The target was the RNA chaperone Hfq from Desulfosporosinus.

Target sequence: MIIKSKLQDAYLDQLQTTKTPVIVHLLSGVQIKGKIIGNDIFTIVLEFEGKQQMLFKQMISTISPLRPVNLMEIQSSQKQGK

Starting minibinder: SINMTDREVRRLARRMARRIYRRFKRSYPREFREAYGGMTRRETIDLFAMISYGELRTVLDAQ

Folding the sequences together gives this model.
């Protein structure tokens, strides 16, 4: 999952900022649960039960939040993030 | 068999890391330089191998 976009960046930033629990689905079919504590163009860092794991975005198929993400807040952050 | 020794997993992770290094550098040269331009090739491949090893362990341990 290496597609640079402003919406993707804002989505990941919101998940990180709000500490929203996620399930990361790897291309292998394996699922990793945790919170996003780091995010750059090529990687994310997940934290779960005090352990951290860095993952290449290209090995991720989907990131599923475990609670709803507020789309209105994502759009407001993009407009105000100038 | 599909049961790999830790040495074998580390060796595979390093092969994957070298492929990822070449792919990122070729396909995303500006972004690669911004992220890793302050590191040597060896340092960057070592980092990528650590990431790949963790991903491989996660897959293998789920079986």
């Amino acid at each position: 999952m290496i597609i640079k976009s402003k919406l993707q960046d804002a989505y990941l930033d919101q998940l990180q900022t709000t500490k929203t629990p996620v399930i990361v689905h790897l291309l292998s079919g394996v699922q990793i649960k945790g919170k996003i504590i780091g995010n750059d163009i090529f990687t994310i860092v997940l934290e779960f039960e005090g352990k951290q794991q860095m993952l290449f975005k290209q090995m991720i198929s989907t990131i599923s939040p475990l609670r709803p993400v507020n789309l209105m807040e994502i759009q407001s952050s993009q407009k105000q993030g100038k | 068999s599909i049961n790999m020794t830790d040495r074998e997993v580390r060796r595979l992770a390093r092969r994957m890391a070298r492929r990822i290094y070449r792919r990122f550098k070729r396909s995303y040269p500006r972004e690669f330089r911004e992220a890793y331009g302050g590191m040597t090739r060896r340092e960057t491949i070592d980092l990528f191998a650590m990431i790949s090893y963790g991903e491989l362990r996660t897959v293998l341990d789920a079986q």

All structures and binding changes described here were computed predictions, not experimental observations.

## Mutant 1

When Tyr28Asn + Glu55Gln was introduced into the binder, the prediction was looser binding, and the starting design was kept. Tyr28, in a loop, had rested against target Ile2 and Phe42. Glu55, on helix 3, had touched target Leu55 and Met59 and hydrogen-bonded to the backbone of Phe56. The mutant could not be placed reliably, so its contacts were unknown.

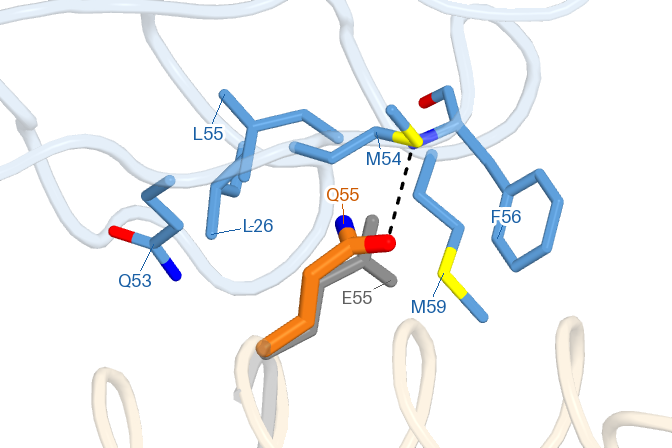
Glu55Gln near target Leu55, Phe56 and Met59, with the old side chain gray, the new one orange and target residues blue. These views use one predicted model apiece and draw its polar contacts as dashes; the text follows the consensus of the predictions, so the two can differ.

## Mutant 2

According to the prediction, Tyr28Phe + Glu55Tyr bound far better than the starting design and became the best design so far. Phe28 kept target Phe42 but lost Ile2. Tyr55 gave up the backbone hydrogen bond and lay against target Leu26 and Met59, while binder Ala62 reached target Val30. An aromatic ring probably suited this hydrophobic patch better than a carboxylate, though neither replacement was tested alone.

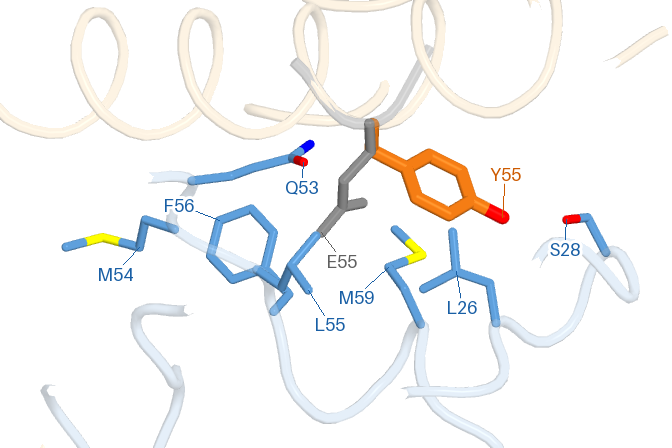
Glu55Tyr with target Leu26, Leu55, Phe56 and Met59.

## Mutant 3

Phe48Ile + Ile51Leu, compared with the best design so far, was predicted to reduce affinity sharply and was dropped. Both original helix 3 residues had contacted target Phe56, and Ile51 also met target Met54 and Leu55. No dependable pose emerged, which suggested that shape mattered here as well as hydrophobicity.

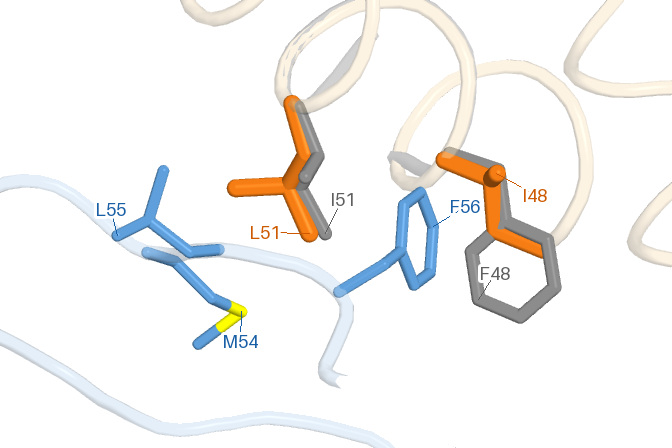
Phe48Ile + Ile51Leu laid onto the earlier pose, beside target Met54, Leu55 and Phe56.

## Mutant 4

Glu31Asn + Ser52Lys greatly reduced predicted affinity and was discarded. Glu31 had formed a salt bridge with target Lys4 and touched Ile41, while Ser52 had grazed target Phe56. The mutant's placement was uncertain, but removing the acid or putting a charge beside a hydrophobic ring could each have been costly.

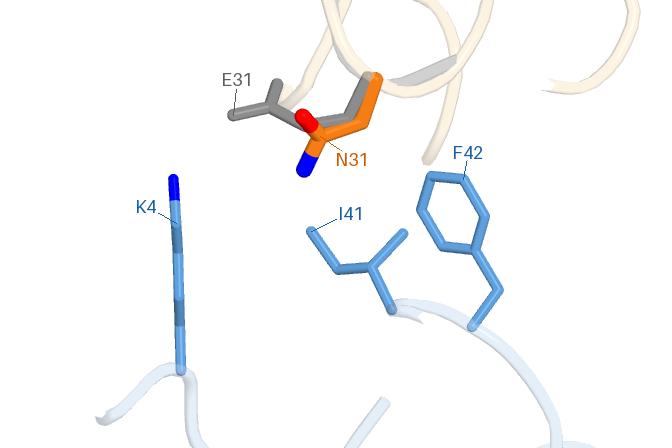
Glu31Asn laid onto the earlier pose, near target Lys4, Ile41 and Phe42.

## Mutant 5

With Phe28His + Phe48Arg, modelled binding was much looser, so both phenylalanines stayed. They had leaned on target Phe42 and Phe56, respectively. No convincing complex formed, perhaps because polar or charged side chains made poorer partners for those rings.

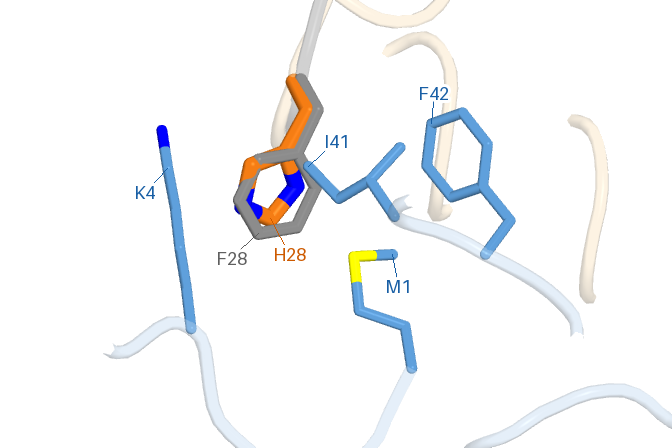
Phe28His laid onto the earlier pose, near target Ile41 and Phe42.

## Mutant 6

The prediction had Phe32Tyr + Tyr55Met binding worse than the best design so far, and it was set aside. Tyr32 only brushed target Phe42, where Phe32 had packed. Met55 kept target Leu26 and Met59 and added Leu55 and Phe56, and binder Val59 gained target Val30. Broader contact thus brought no net benefit, and the contacts did not clearly explain why.

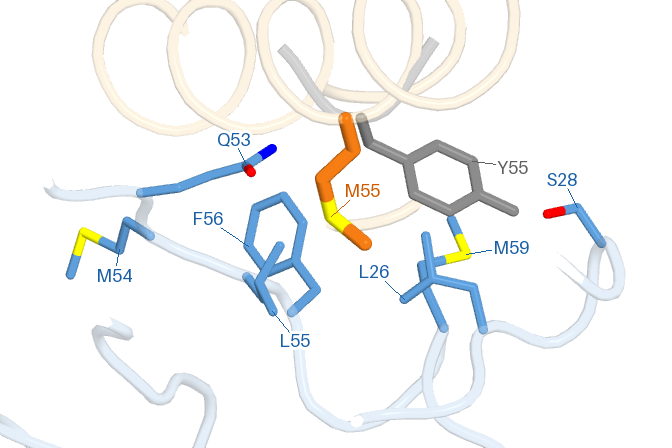
Tyr55Met among target Leu26, Leu55, Phe56 and Met59.

## Mutant 7

Ala35Leu + Gly38Asn was predicted to enhance affinity over the best design so far and was carried forward. On helix 2, Ala35 had touched only target Phe42, whereas Leu35 also reached Asp40. Loop position 38 made no lasting contact before or after. Binder Phe28 gained target Ile41, while binder Arg23 and Phe24 lost target Gln58. Leucine's longer reach was a plausible but unisolated cause.

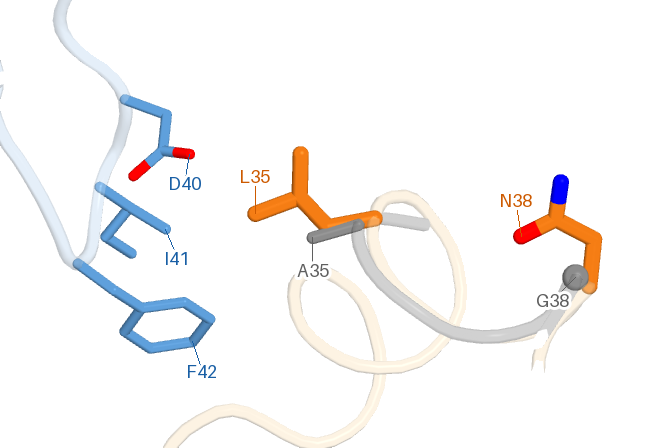
Ala35Leu + Gly38Asn with target Asp40, Ile41 and Phe42.

## Mutant 8

Phe24Val + Leu35Phe lowered computed affinity steeply and was not kept. Phe24, on helix 1, had spanned target Phe42 and Phe56, and Leu35 had covered target Asp40 and Phe42. With no trustworthy pose, one could only guess that valine was too short or phenylalanine too bulky.

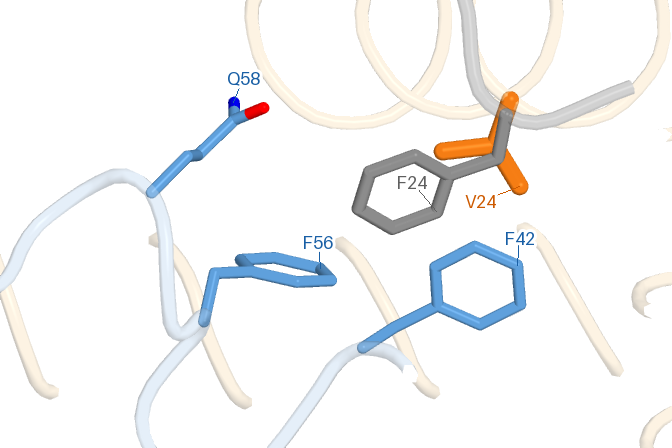
Phe24Val with target Phe42, Phe56 and Gln58.

## Mutant 9

Introducing Tyr36Arg + Tyr55His gave much looser predicted binding, and both tyrosines were retained. Tyr36 had sat against target Phe42, and Tyr55 against target Leu26 and Met59. The mutant found no clear pose, possibly because both hydrophobic patches now faced more polar partners.

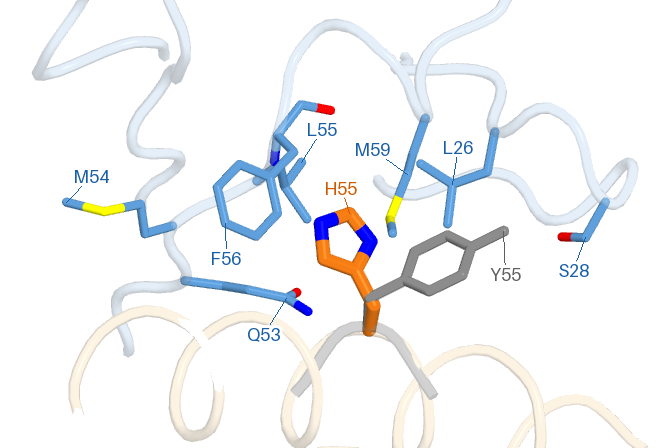
Tyr55His with target Leu26, Phe56 and Met59.

## Mutant 10

By the prediction, Arg23Glu + Phe48Tyr bound far worse than the best design so far, which stood. Arg23 had only skimmed target Gln58, while Phe48 had pressed on target Phe56. The new contacts could not be determined, and either the charge reversal or a poorly accommodated hydroxyl might have been responsible.

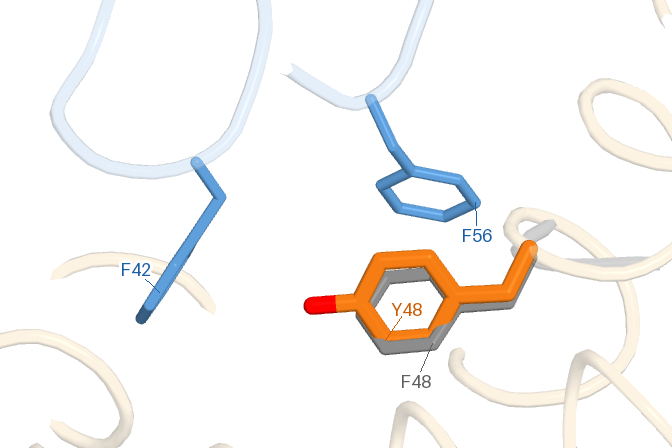
Phe48Tyr laid onto the earlier pose, near target Phe42 and Phe56.

## Mutant 11

Phe24Leu + Ser52Val was predicted to raise affinity above the best design so far and took its place. Leu24 held target Phe42 but released Phe56. Val52 settled against target Phe56 and Met59, where serine had hardly reached Phe56, and binder Phe32 eased off target Phe42. The nonpolar valine may have more than repaid the lost packing.

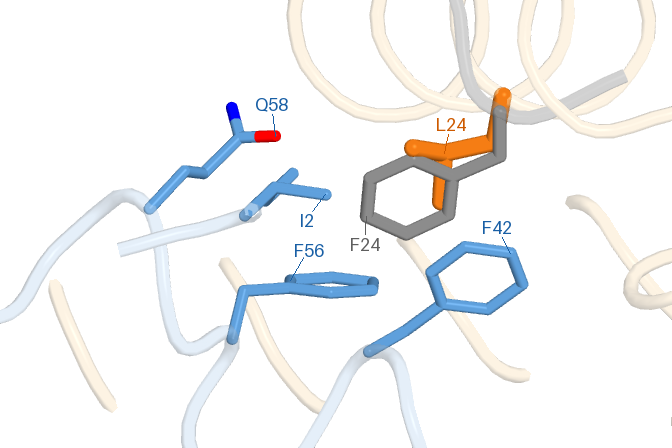
Phe24Leu with target Ile2, Phe42, Phe56 and Gln58.

## Mutant 12

Phe48Val + Thr58Ile cut modelled affinity severely and was rejected. Val48 still touched target Phe56. Ile58 kept target Ile32 and reached the target's own Phe48, but merely touched Gln53, to which threonine had hydrogen-bonded. The backbone hydrogen bond from binder Gly54 to target Gln53 vanished too, amid mixed packing changes elsewhere. Losing these bonds probably hurt, as the smaller residue at binder position 48 may have.

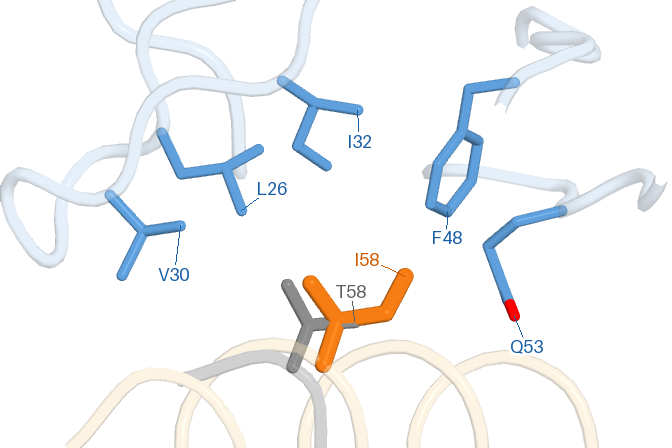
Thr58Ile with target Ile32, Phe48 and Gln53.

## Mutant 13

Once Leu35Phe + Tyr55Ile was introduced, expected binding was far looser, and the pair was dropped. Leu35 had met target Asp40 and Phe42, and Tyr55 target Leu26 and Met59. The mutant had no reliable placement, hinting again that hydrophobicity could not substitute for fit.

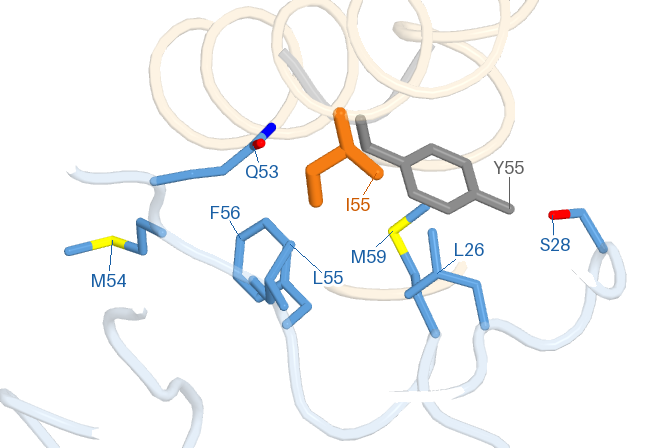
Tyr55Ile with target Leu26, Phe56 and Met59.

## Mutant 14

According to the prediction, Leu35Ala + Asp46Glu bound much worse than the best design so far and went no further. Ala35 lost target Asp40 and scarcely reached Phe42, while binder position 46 had no steady contact in either form. This supported leucine at 35, although an indirect effect of Glu46 remained possible.

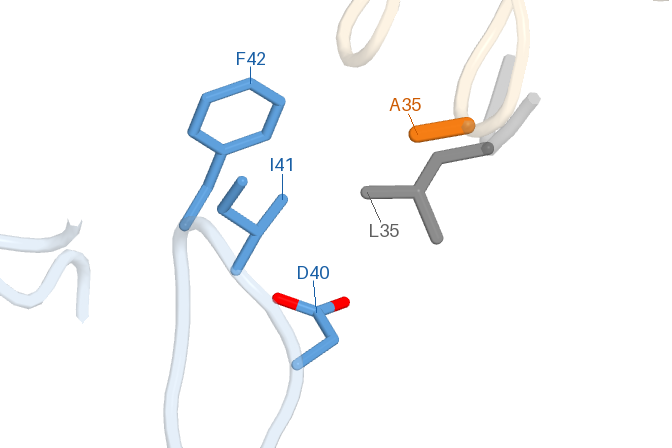
Leu35Ala with target Asp40, Ile41 and Phe42.

## Mutant 15

Phe32Asn + Val52Ala, against the best design so far, was predicted to reduce affinity greatly and was discarded. Phe32 had only glanced target Phe42, whereas Val52 had nestled against target Phe56 and Met59. No credible pose resulted. Alanine may have left a gap, or asparagine may have unsettled the binder's own packing.

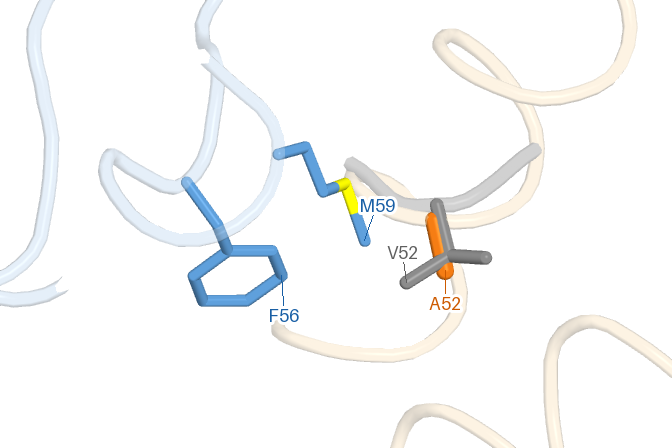
Val52Ala with target Phe56 and Met59.

## Mutant 16

Arg23His + Leu24Phe strongly reduced predicted affinity and was not adopted. Arg23 had by now regained its hydrogen bond to target Gln58, but His23 made no stable contact. Phe24 kept target Phe42 and added Phe56 and Gln58. The lost bond may have mattered, though mutant 7 had improved while losing it, so the contacts offered only a partial explanation.

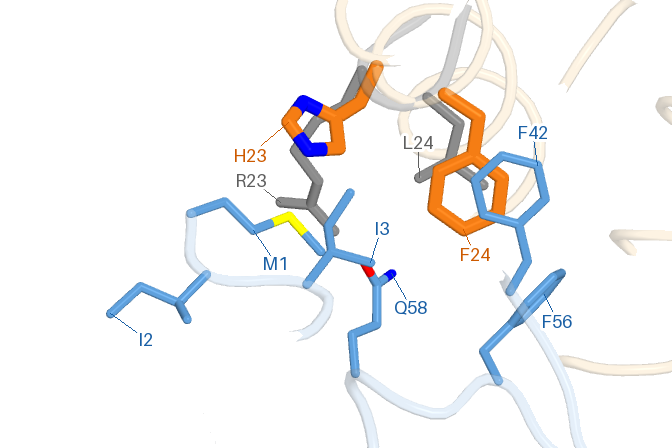
Arg23His + Leu24Phe with target Phe42, Phe56 and Gln58.

## The final design

Mutant 11 was the best overall, predicted to bind far better than the start and with a confidently modelled interface. It carried Phe24Leu + Tyr28Phe + Ala35Leu + Gly38Asn + Ser52Val + Glu55Tyr.

Final sequence: SINMTDREVRRLARRMARRIYRRLKRSFPREFRELYGNMTRRETIDLFAMIVYGYLRTVLDAQ

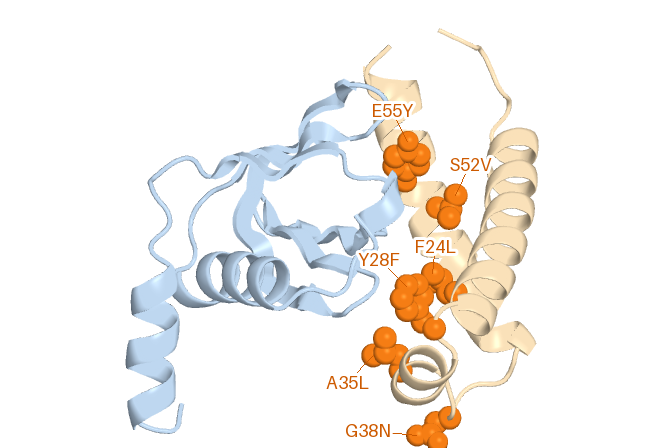
The final complex, with the target pale blue, the binder pale orange and side chains that differ from the start as orange spheres.

## What this target wants

The predictions favored closely fitted hydrophobic cover for target Phe42 and Phe56. Binder Leu24, Phe28, Leu35 and Tyr36 surrounded the first, and Ile20, Phe48, Ile51 and Val52 the second. Leucine was preferred at binder position 35, valine at 52, and tyrosine at 55 against target Leu26 and Met59. The favored polar contacts joined binder Glu31 to target Lys4, binder Arg23 to target Gln58, and binder Thr58 and the Gly54 backbone to target Gln53.

Because replacements came in pairs, each preference was an inference. The predictions argued against polar or charged replacements at binder positions 28, 32 and 36, alanine or phenylalanine at 35, any tested substitute for binder Phe48 or Tyr55, and giving up the acid at 31 or the hydroxyl at 58.